Side-chain swaps in a minibinder against Lon protease

The target was the ATP-dependent Lon protease from Verrucomicrobiota, possibly just one domain of it. The site combined a set of strands with a neighboring group of helices and loops.

Target sequence: MIVLDECYHFPGCFLPLFIFEDRYRRMLDHALRTDRMFCVGVSDGHDGVLPVVTAGLIRASVKNPDGTSQVMLYGVCRVRITGWEQLTPFRIAQVEPVLTQPAPIKTLRELKAQALELLPPPTDDSCASMMQLRTDLEDMDEPESVCDILAFHFVHNKSALRRLLEECCPRRRYEMLICELEKAQGC

The starting binder had 65 residues in three helices: LAQLVRLYQALLDDVRGDPELRRRARIHLNVMIEFGQTPGLSEEEQREFAAELARLKEAAFGNDN

The two are predicted to dock like this:
Amino acid sequence: MIVLDECYHFPGCFLPLFIFEDRYRRMLDHALRTDRMFCVGVSDGHDGVLPVVTAGLIRASVKNPDGTSQVMLYGVCRVRITGWEQLTPFRIAQVEPVLTQPAPIKTLRELKAQALELLPPPTDDSCASMMQLRTDLEDMDEPESVCDILAFHFVHNKSALRRLLEECCPRRRYEMLICELEKAQGC
Amino acid sequence: LAQLVRLYQALLDDVRGDPELRRRARIHLNVMIEFGQTPGLSEEEQREFAAELARLKEAAFGNDN
């Protein structure tokens, strides 16, 4: 586990990381030799980490000549930290899956449509990329995945990101997301 | 900068066989092109990175608009 301040990784999202600290270079080497997985933990402001994190899978890595690395981490699923197998030189957590509460698919699809209406409109300079982005999000069959993608990319309030990551009810998660997107438009 | 471009090329190669992951990678690329801010890059370097990502996207997806 790499522990960062205010970096929130979500399922279904690609997170680029620069790995330069010796302990995290060791973590990366260990992960690459084993299951290619590590998590991004968020500091709780004390000696601990927040209890819910996203399990990360290394999809790409580029090692630099100085021994640092660029890594692309894919968010697989939410997990809850239940204990620690190791704290030094880097943390190894014991985890269990976080169970998502059921919600009606029709309700989630309606909330997805509302959230997508809140994205910035295409401009002359961004029309093709923004239309492709909207089309890709609209075509995703899993409304919960769209919620996490939008939170990861478009929510900037850190306490909101914490609540969005921890929320197991996809309807409430979408409602929180929509609230944050409306704030970004209205100020 | 060159190492970040290599990272994104390595990602696109890795996901090539999985249509769902290719879609998610395209979403990420489009966000980075339009809204991306990379710590440690100047505004000029960020524009160059966005241009490099656009080239990578075109090469990987072609006319998947």

All structures and outcomes here came from computational prediction, and none was checked at the bench.

The binder's first helix lay along the target's strands, near Val62, Gln70 and Met72. Its second helix ran from the target's Phe14 and Tyr74 across to Asp136, Leu133 and Ser129, and the third reached the target only through Lys57. Each candidate was made from the best design so far, the parent, and compared with it. Every swap was in the binder.

Glu20 to Pro together with Arg23 to Glu gave a poorer predicted binder. Arg23, in the second helix, had formed salt bridges with the target's Asp136 and Asp139, whereas Glu23 put a negative charge beside Asp136. Position 20 had no lasting contact either way. Trading attraction for repulsion was a likely cause, although proline could also have disturbed the helix. The starting design remained the parent.

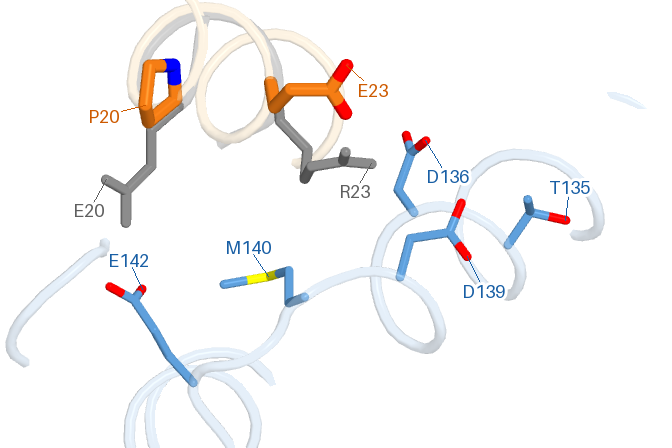
Arg23 to Glu and Glu20 to Pro near the target's Asp136, Asp139 and Glu142, with old side chains gray, new ones orange and target residues blue. These views use one predicted model apiece and draw its polar contacts as dashes; a bond that most other predictions lack is treated as absent in the text.

The combination of Arg6 to Glu, Asp14 to Ser and His28 to Phe was predicted to improve binding. In the first helix, Glu6 rested against the target's Val62 as the arginine had, and Ser14 replaced a salt bridge to the target's Arg59 with hydrogen bonding that involved the backbone. In the second helix, His28 had touched only the target's Phe14, while Phe28 also reached Pro16, Met72 and His153. A nonpolar ring plausibly suited that largely hydrophobic patch, but no swap was tested alone. All three went into the new parent.

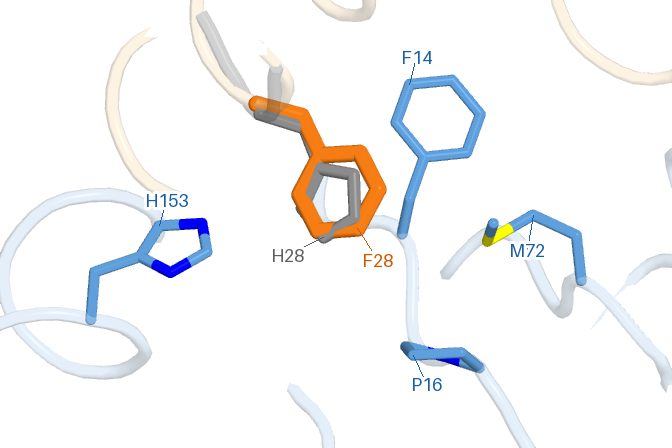
His28 to Phe among the target's Phe14, Pro16, Met72 and His153.

Glu20 to Asp was predicted to be tolerated, with no real gain. Neither acid made a consistent contact with the target, so shortening the side chain apparently had little to disturb. The parent kept Glu20.

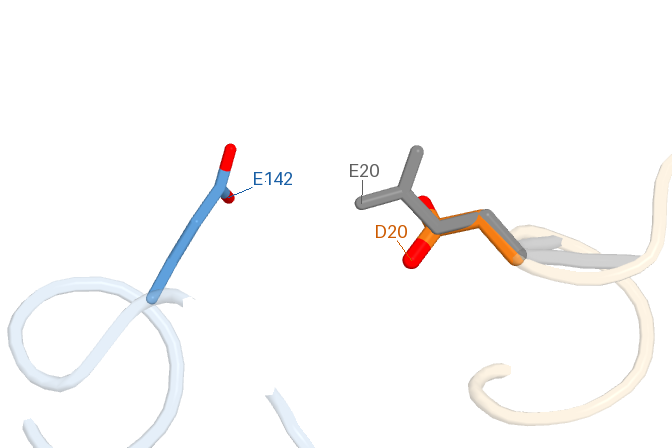
Glu20 to Asp, shown with the target's Glu142.

Ala25 to Val left predicted binding about where it was. Both residues, in the second helix, leaned on the target's Phe14. Nearby, the binder's Leu11 picked up the target's Arg59, Ile27 reached Met140, and Arg24 hydrogen-bonded to Tyr74. There seemed to be room for a larger nonpolar group, but the added contacts brought no clear benefit and the parent stayed the same.

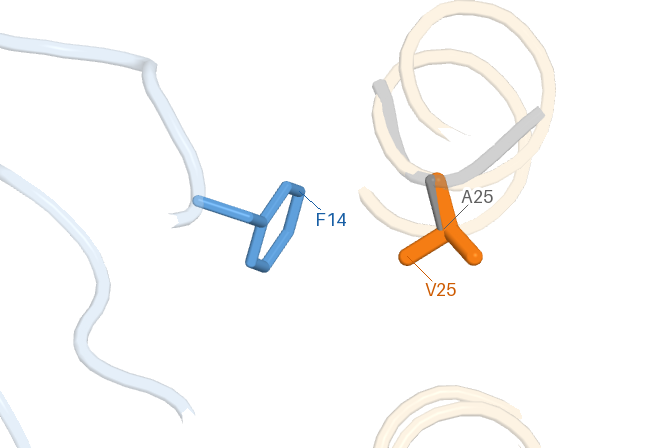
Ala25 to Val beside the target's Phe14.

The calculation was indifferent to Glu34 to Ala. Near the end of the second helix, the glutamate had lain against the target's Ser126 and Ser129 and hydrogen-bonded to the latter, while alanine only grazed them. That bond was probably worth little, as is common where water competes for the same groups. The swap was not kept.

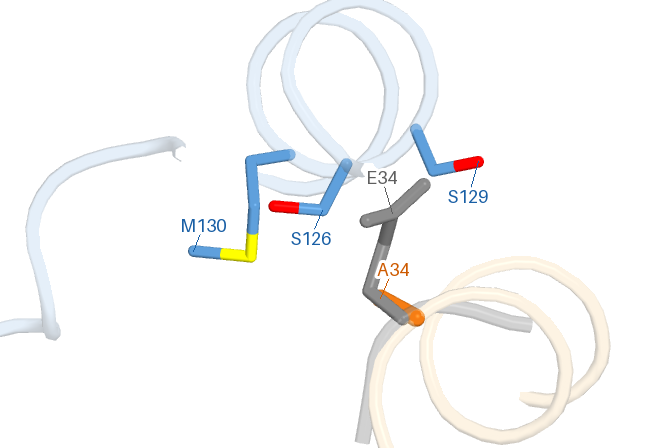
Glu34 to Ala near the target's Ser126, Ser129 and Met130.

Gln3 to Asp was favored by the calculation. In the parent, Gln3 at the start of the first helix only brushed the target's Asn64 and Gln70, whereas Asp3 made a hydrogen bond to Gln70. A short carboxylate is a good acceptor for an amide, and aspartate also tends to stabilize the first turn of a helix, so either effect could have contributed. This lone swap earned the credit, and Asp3 was carried forward.

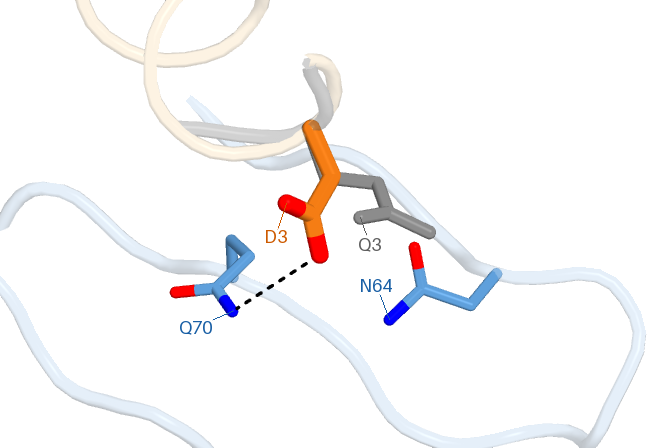
Gln3 to Asp next to the target's Asn64 and Gln70.

With Asp3 to Gly and Phe28 to Ile, the candidate was expected to be a much weaker binder. Glycine lost the hydrogen bond to the target's Gln70. Isoleucine kept the target's Phe14 but gave up Pro16, Met72 and His153, and the binder's Ala25 also came away from Phe14. Being hydrophobic was perhaps not enough at position 28, since a short, branched side chain could not span the patch as the ring had. The share due to each swap was unknown, and both were dropped.

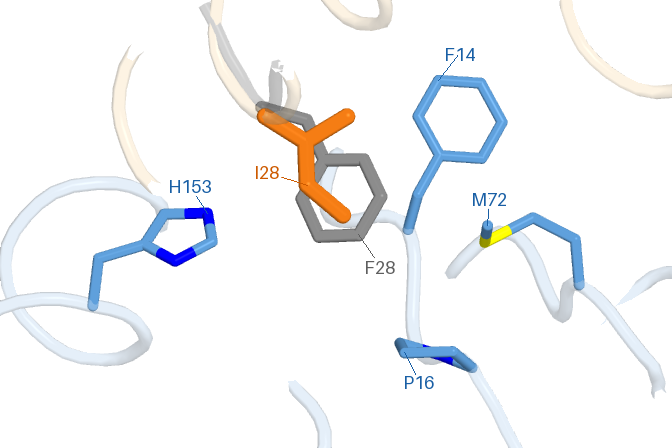
Phe28 to Ile, with the target's Phe14, Pro16, Met72 and His153.

Leu56 to Met made no appreciable difference to predicted binding. This third-helix position stayed clear of the target with either side chain. The binder's Glu20 came near the like-charged Glu142 of the target, without evident cost. The parent retained Leu56.

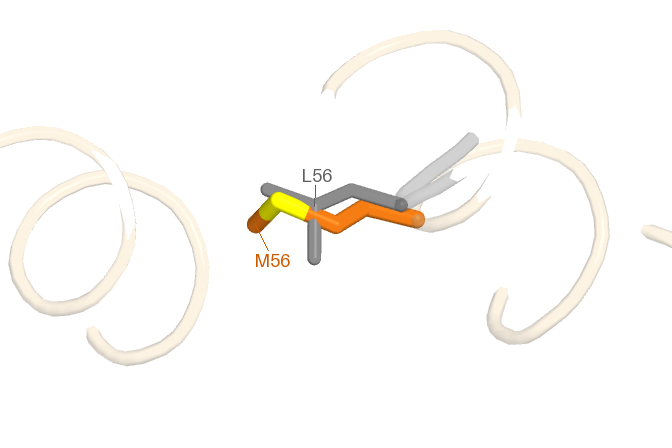
Leu56 to Met, with no target residue close enough to be drawn.

Pairing Ala10 to Glu with Glu34 to Pro was predicted to be neutral. In the first helix, Glu10 settled against the target's Ala60, which alanine had hardly reached. Pro34 stayed against the target's Ser126 and Ser129 without the hydrogen bond, and the binder's neighboring Phe35 lost the target's Pro120 and Phe154. The changes might have offset each other or each been minor. Neither swap was adopted.

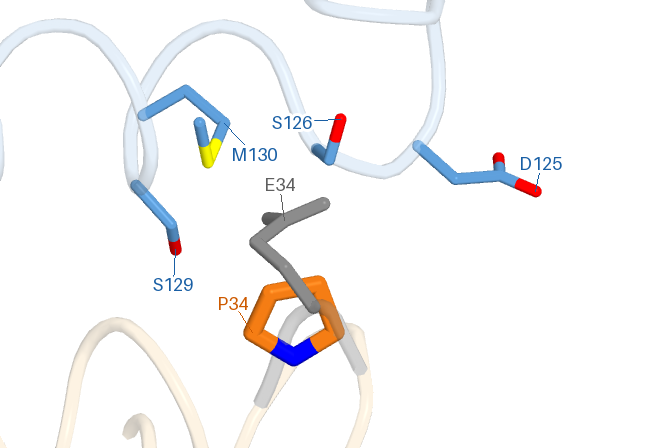
Glu34 to Pro near the target's Asp125, Ser126, Ser129 and Met130.

Arg23 to Lys, Phe28 to Met and Val31 to Glu, made together in the second helix, were predicted to impair binding. Lys23 still touched the target's Asp136 but formed neither of arginine's salt bridges, despite having the same charge. Met28 kept the target's Phe14, Met72 and His153 and lost Pro16. Glu31 gained a hydrogen bond to His153 but gave up valine's contact with the target's Leu133, bringing a charge into a mostly nonpolar spot. The binder's Glu34 also lost its bond to Ser129. Any of the three swaps could have been responsible, and the parent was unchanged.

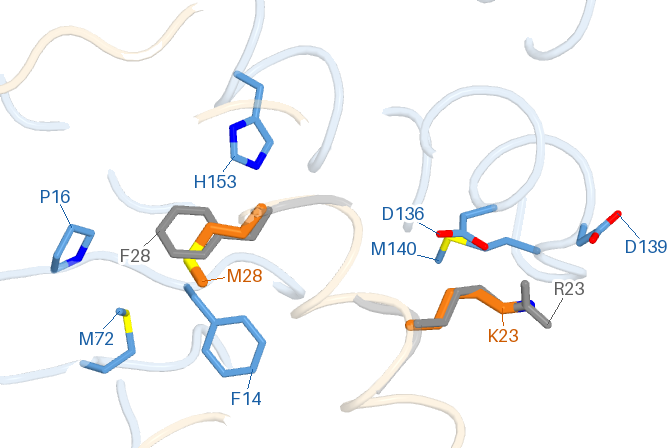
Phe28 to Met and Arg23 to Lys, with the target's Phe14, Pro16, Met72, Asp136, Asp139 and His153.

On its own, Glu34 to Pro was expected to bind about as well as the parent. Proline again sat against the target's Ser126 and Ser129, and the binder's Phe35 slipped off Pro120. Although proline usually disrupts helices, it was probably easier to accommodate this close to the helix end. As with alanine, the hydrogen bond appeared dispensable. Glu34 stayed.

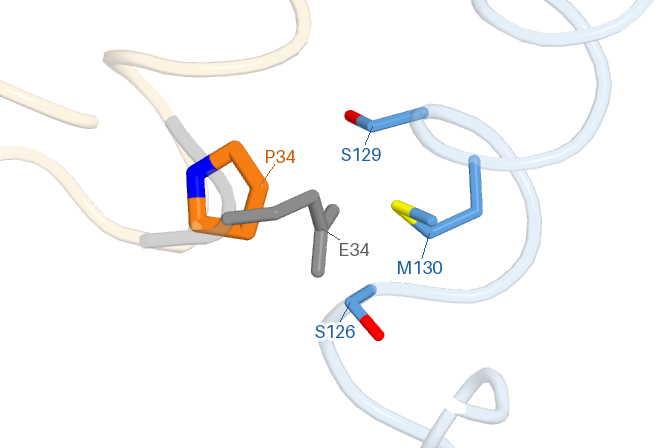
Glu34 to Pro beside the target's Ser126, Ser129 and Met130.

A candidate carrying Ala25 to Val, Glu34 to Arg and Phe49 to Leu was neither favored nor disfavored by the calculation. Val25 kept alanine's contact with the target's Phe14, and position 49 in the third helix had no lasting contact before or after. Arg34 hydrogen-bonded to the target's Ser126 in place of Ser129. Serine can partner either charge, which may explain why the reversal was tolerated. None of these swaps entered the parent.

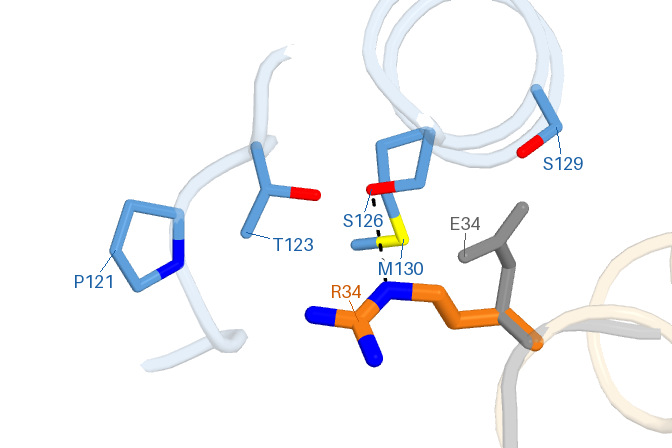
Glu34 to Arg near the target's Thr123, Ser126, Ser129 and Met130.

Predicted binding also held steady for Ala25 to Val with Ala54 to Ser. Val25 again met the target's Phe14, and position 54 in the third helix stayed out of the interface. The binder's Leu11 gained the target's Arg59, Ile27 gained Met140 and Arg24 bonded to Ser145, while Phe28 lost Pro16. These shifts apparently added up to little, and the parent stood.

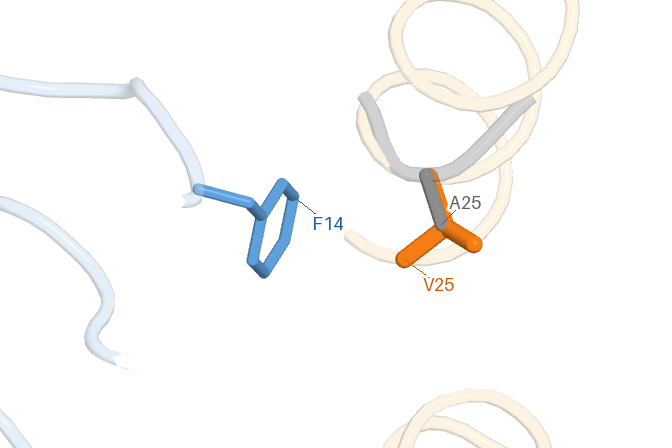
Ala25 to Val, shown with the target's Phe14.

Tyr8 to Glu was predicted to be tolerated, though not advantageous. The tyrosine, in the first helix, had rested on the target's Met72, which glutamate scarcely reached, and the binder's Phe28 also lost His153. The binder's Leu7, Leu11 and Phe28 still covered Met72, which may have made the tyrosine redundant. The swap was left behind.

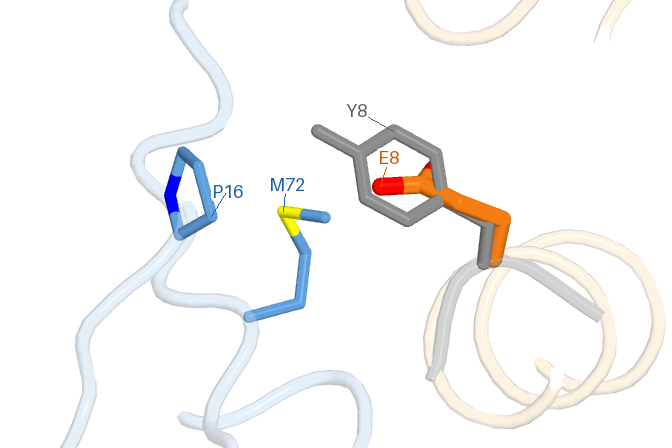
Tyr8 to Glu near the target's Pro16 and Met72.

Leu1 to Met with Ala25 to Val produced a better predicted binder. Position 1, at the loose N-terminus, made no consistent contact with either residue, and Val25 lay against the target's Phe14 as before. The binder's Leu4 gained the target's Gln70, Leu7 gained Ser61 and Arg24 bonded to Ser145, while Phe28 lost Pro16. Similar shifts had appeared in neutral candidates, so the contacts did not explain the gain. Val25 had not helped earlier and Met1 was never tried alone, so neither could be credited. Both were kept.

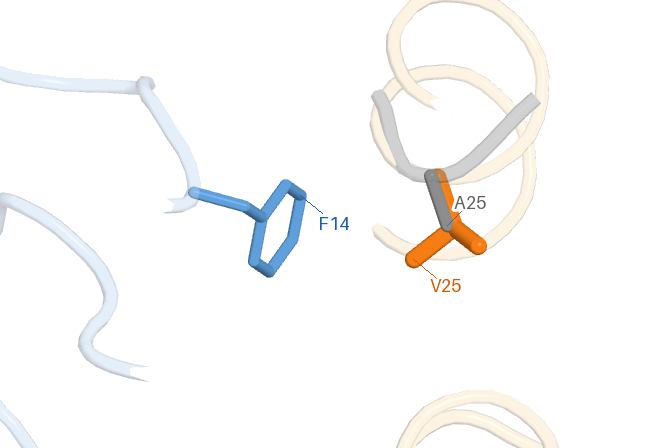
Ala25 to Val against the target's Phe14.

That candidate was the best overall, a far better predicted binder than the start, with a confidently modelled interface. It carried Met1, Asp3, Glu6, Ser14, Val25 and Phe28.

Final sequence: MADLVELYQALLDSVRGDPELRRRVRIFLNVMIEFGQTPGLSEEEQREFAAELARLKEAAFGNDN

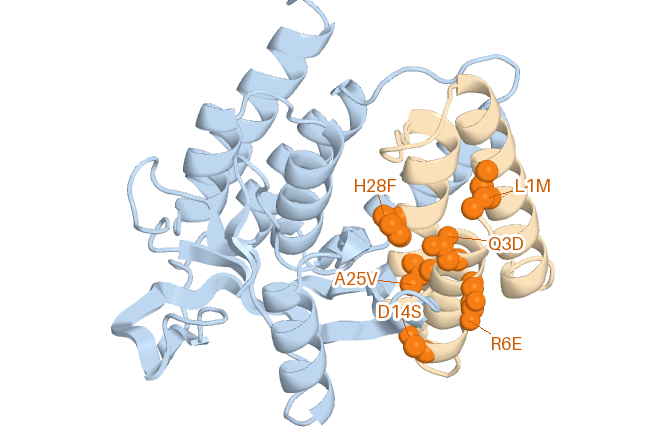
The whole final complex, with the target pale blue, the binder pale orange and the side chains that differ from the start as orange spheres.

Taken together, the predictions favored a nonpolar center with polar contacts around it. The binder's Leu7, Leu11, Val25 and Phe28 covered the target's strand surface around Phe14 and Met72, while Ile27, Val31 and Phe35 met the helical side around Leu133, His153 and Phe154. Several of these were never varied, so their importance was inferred from contacts. Phenylalanine looked best at position 28, though it was only ever changed alongside other positions. The cleanest evidence was for aspartate at position 3, hydrogen-bonding to the target's Gln70. The target's acidic Asp136, Asp139 and Glu142 appeared to suit the binder's arginines at 23, 24 and 26.

The calculation disfavored candidates that put glutamate or lysine at binder position 23, isoleucine or methionine at 28, glutamate at 31, glycine at 3 or proline at 20, so these are best avoided, with the caveat that each came in a group of swaps. Position 34 accepted very different side chains, and the substitutions tried at 8, 10, 49, 54 and 56 were also predicted to be tolerated.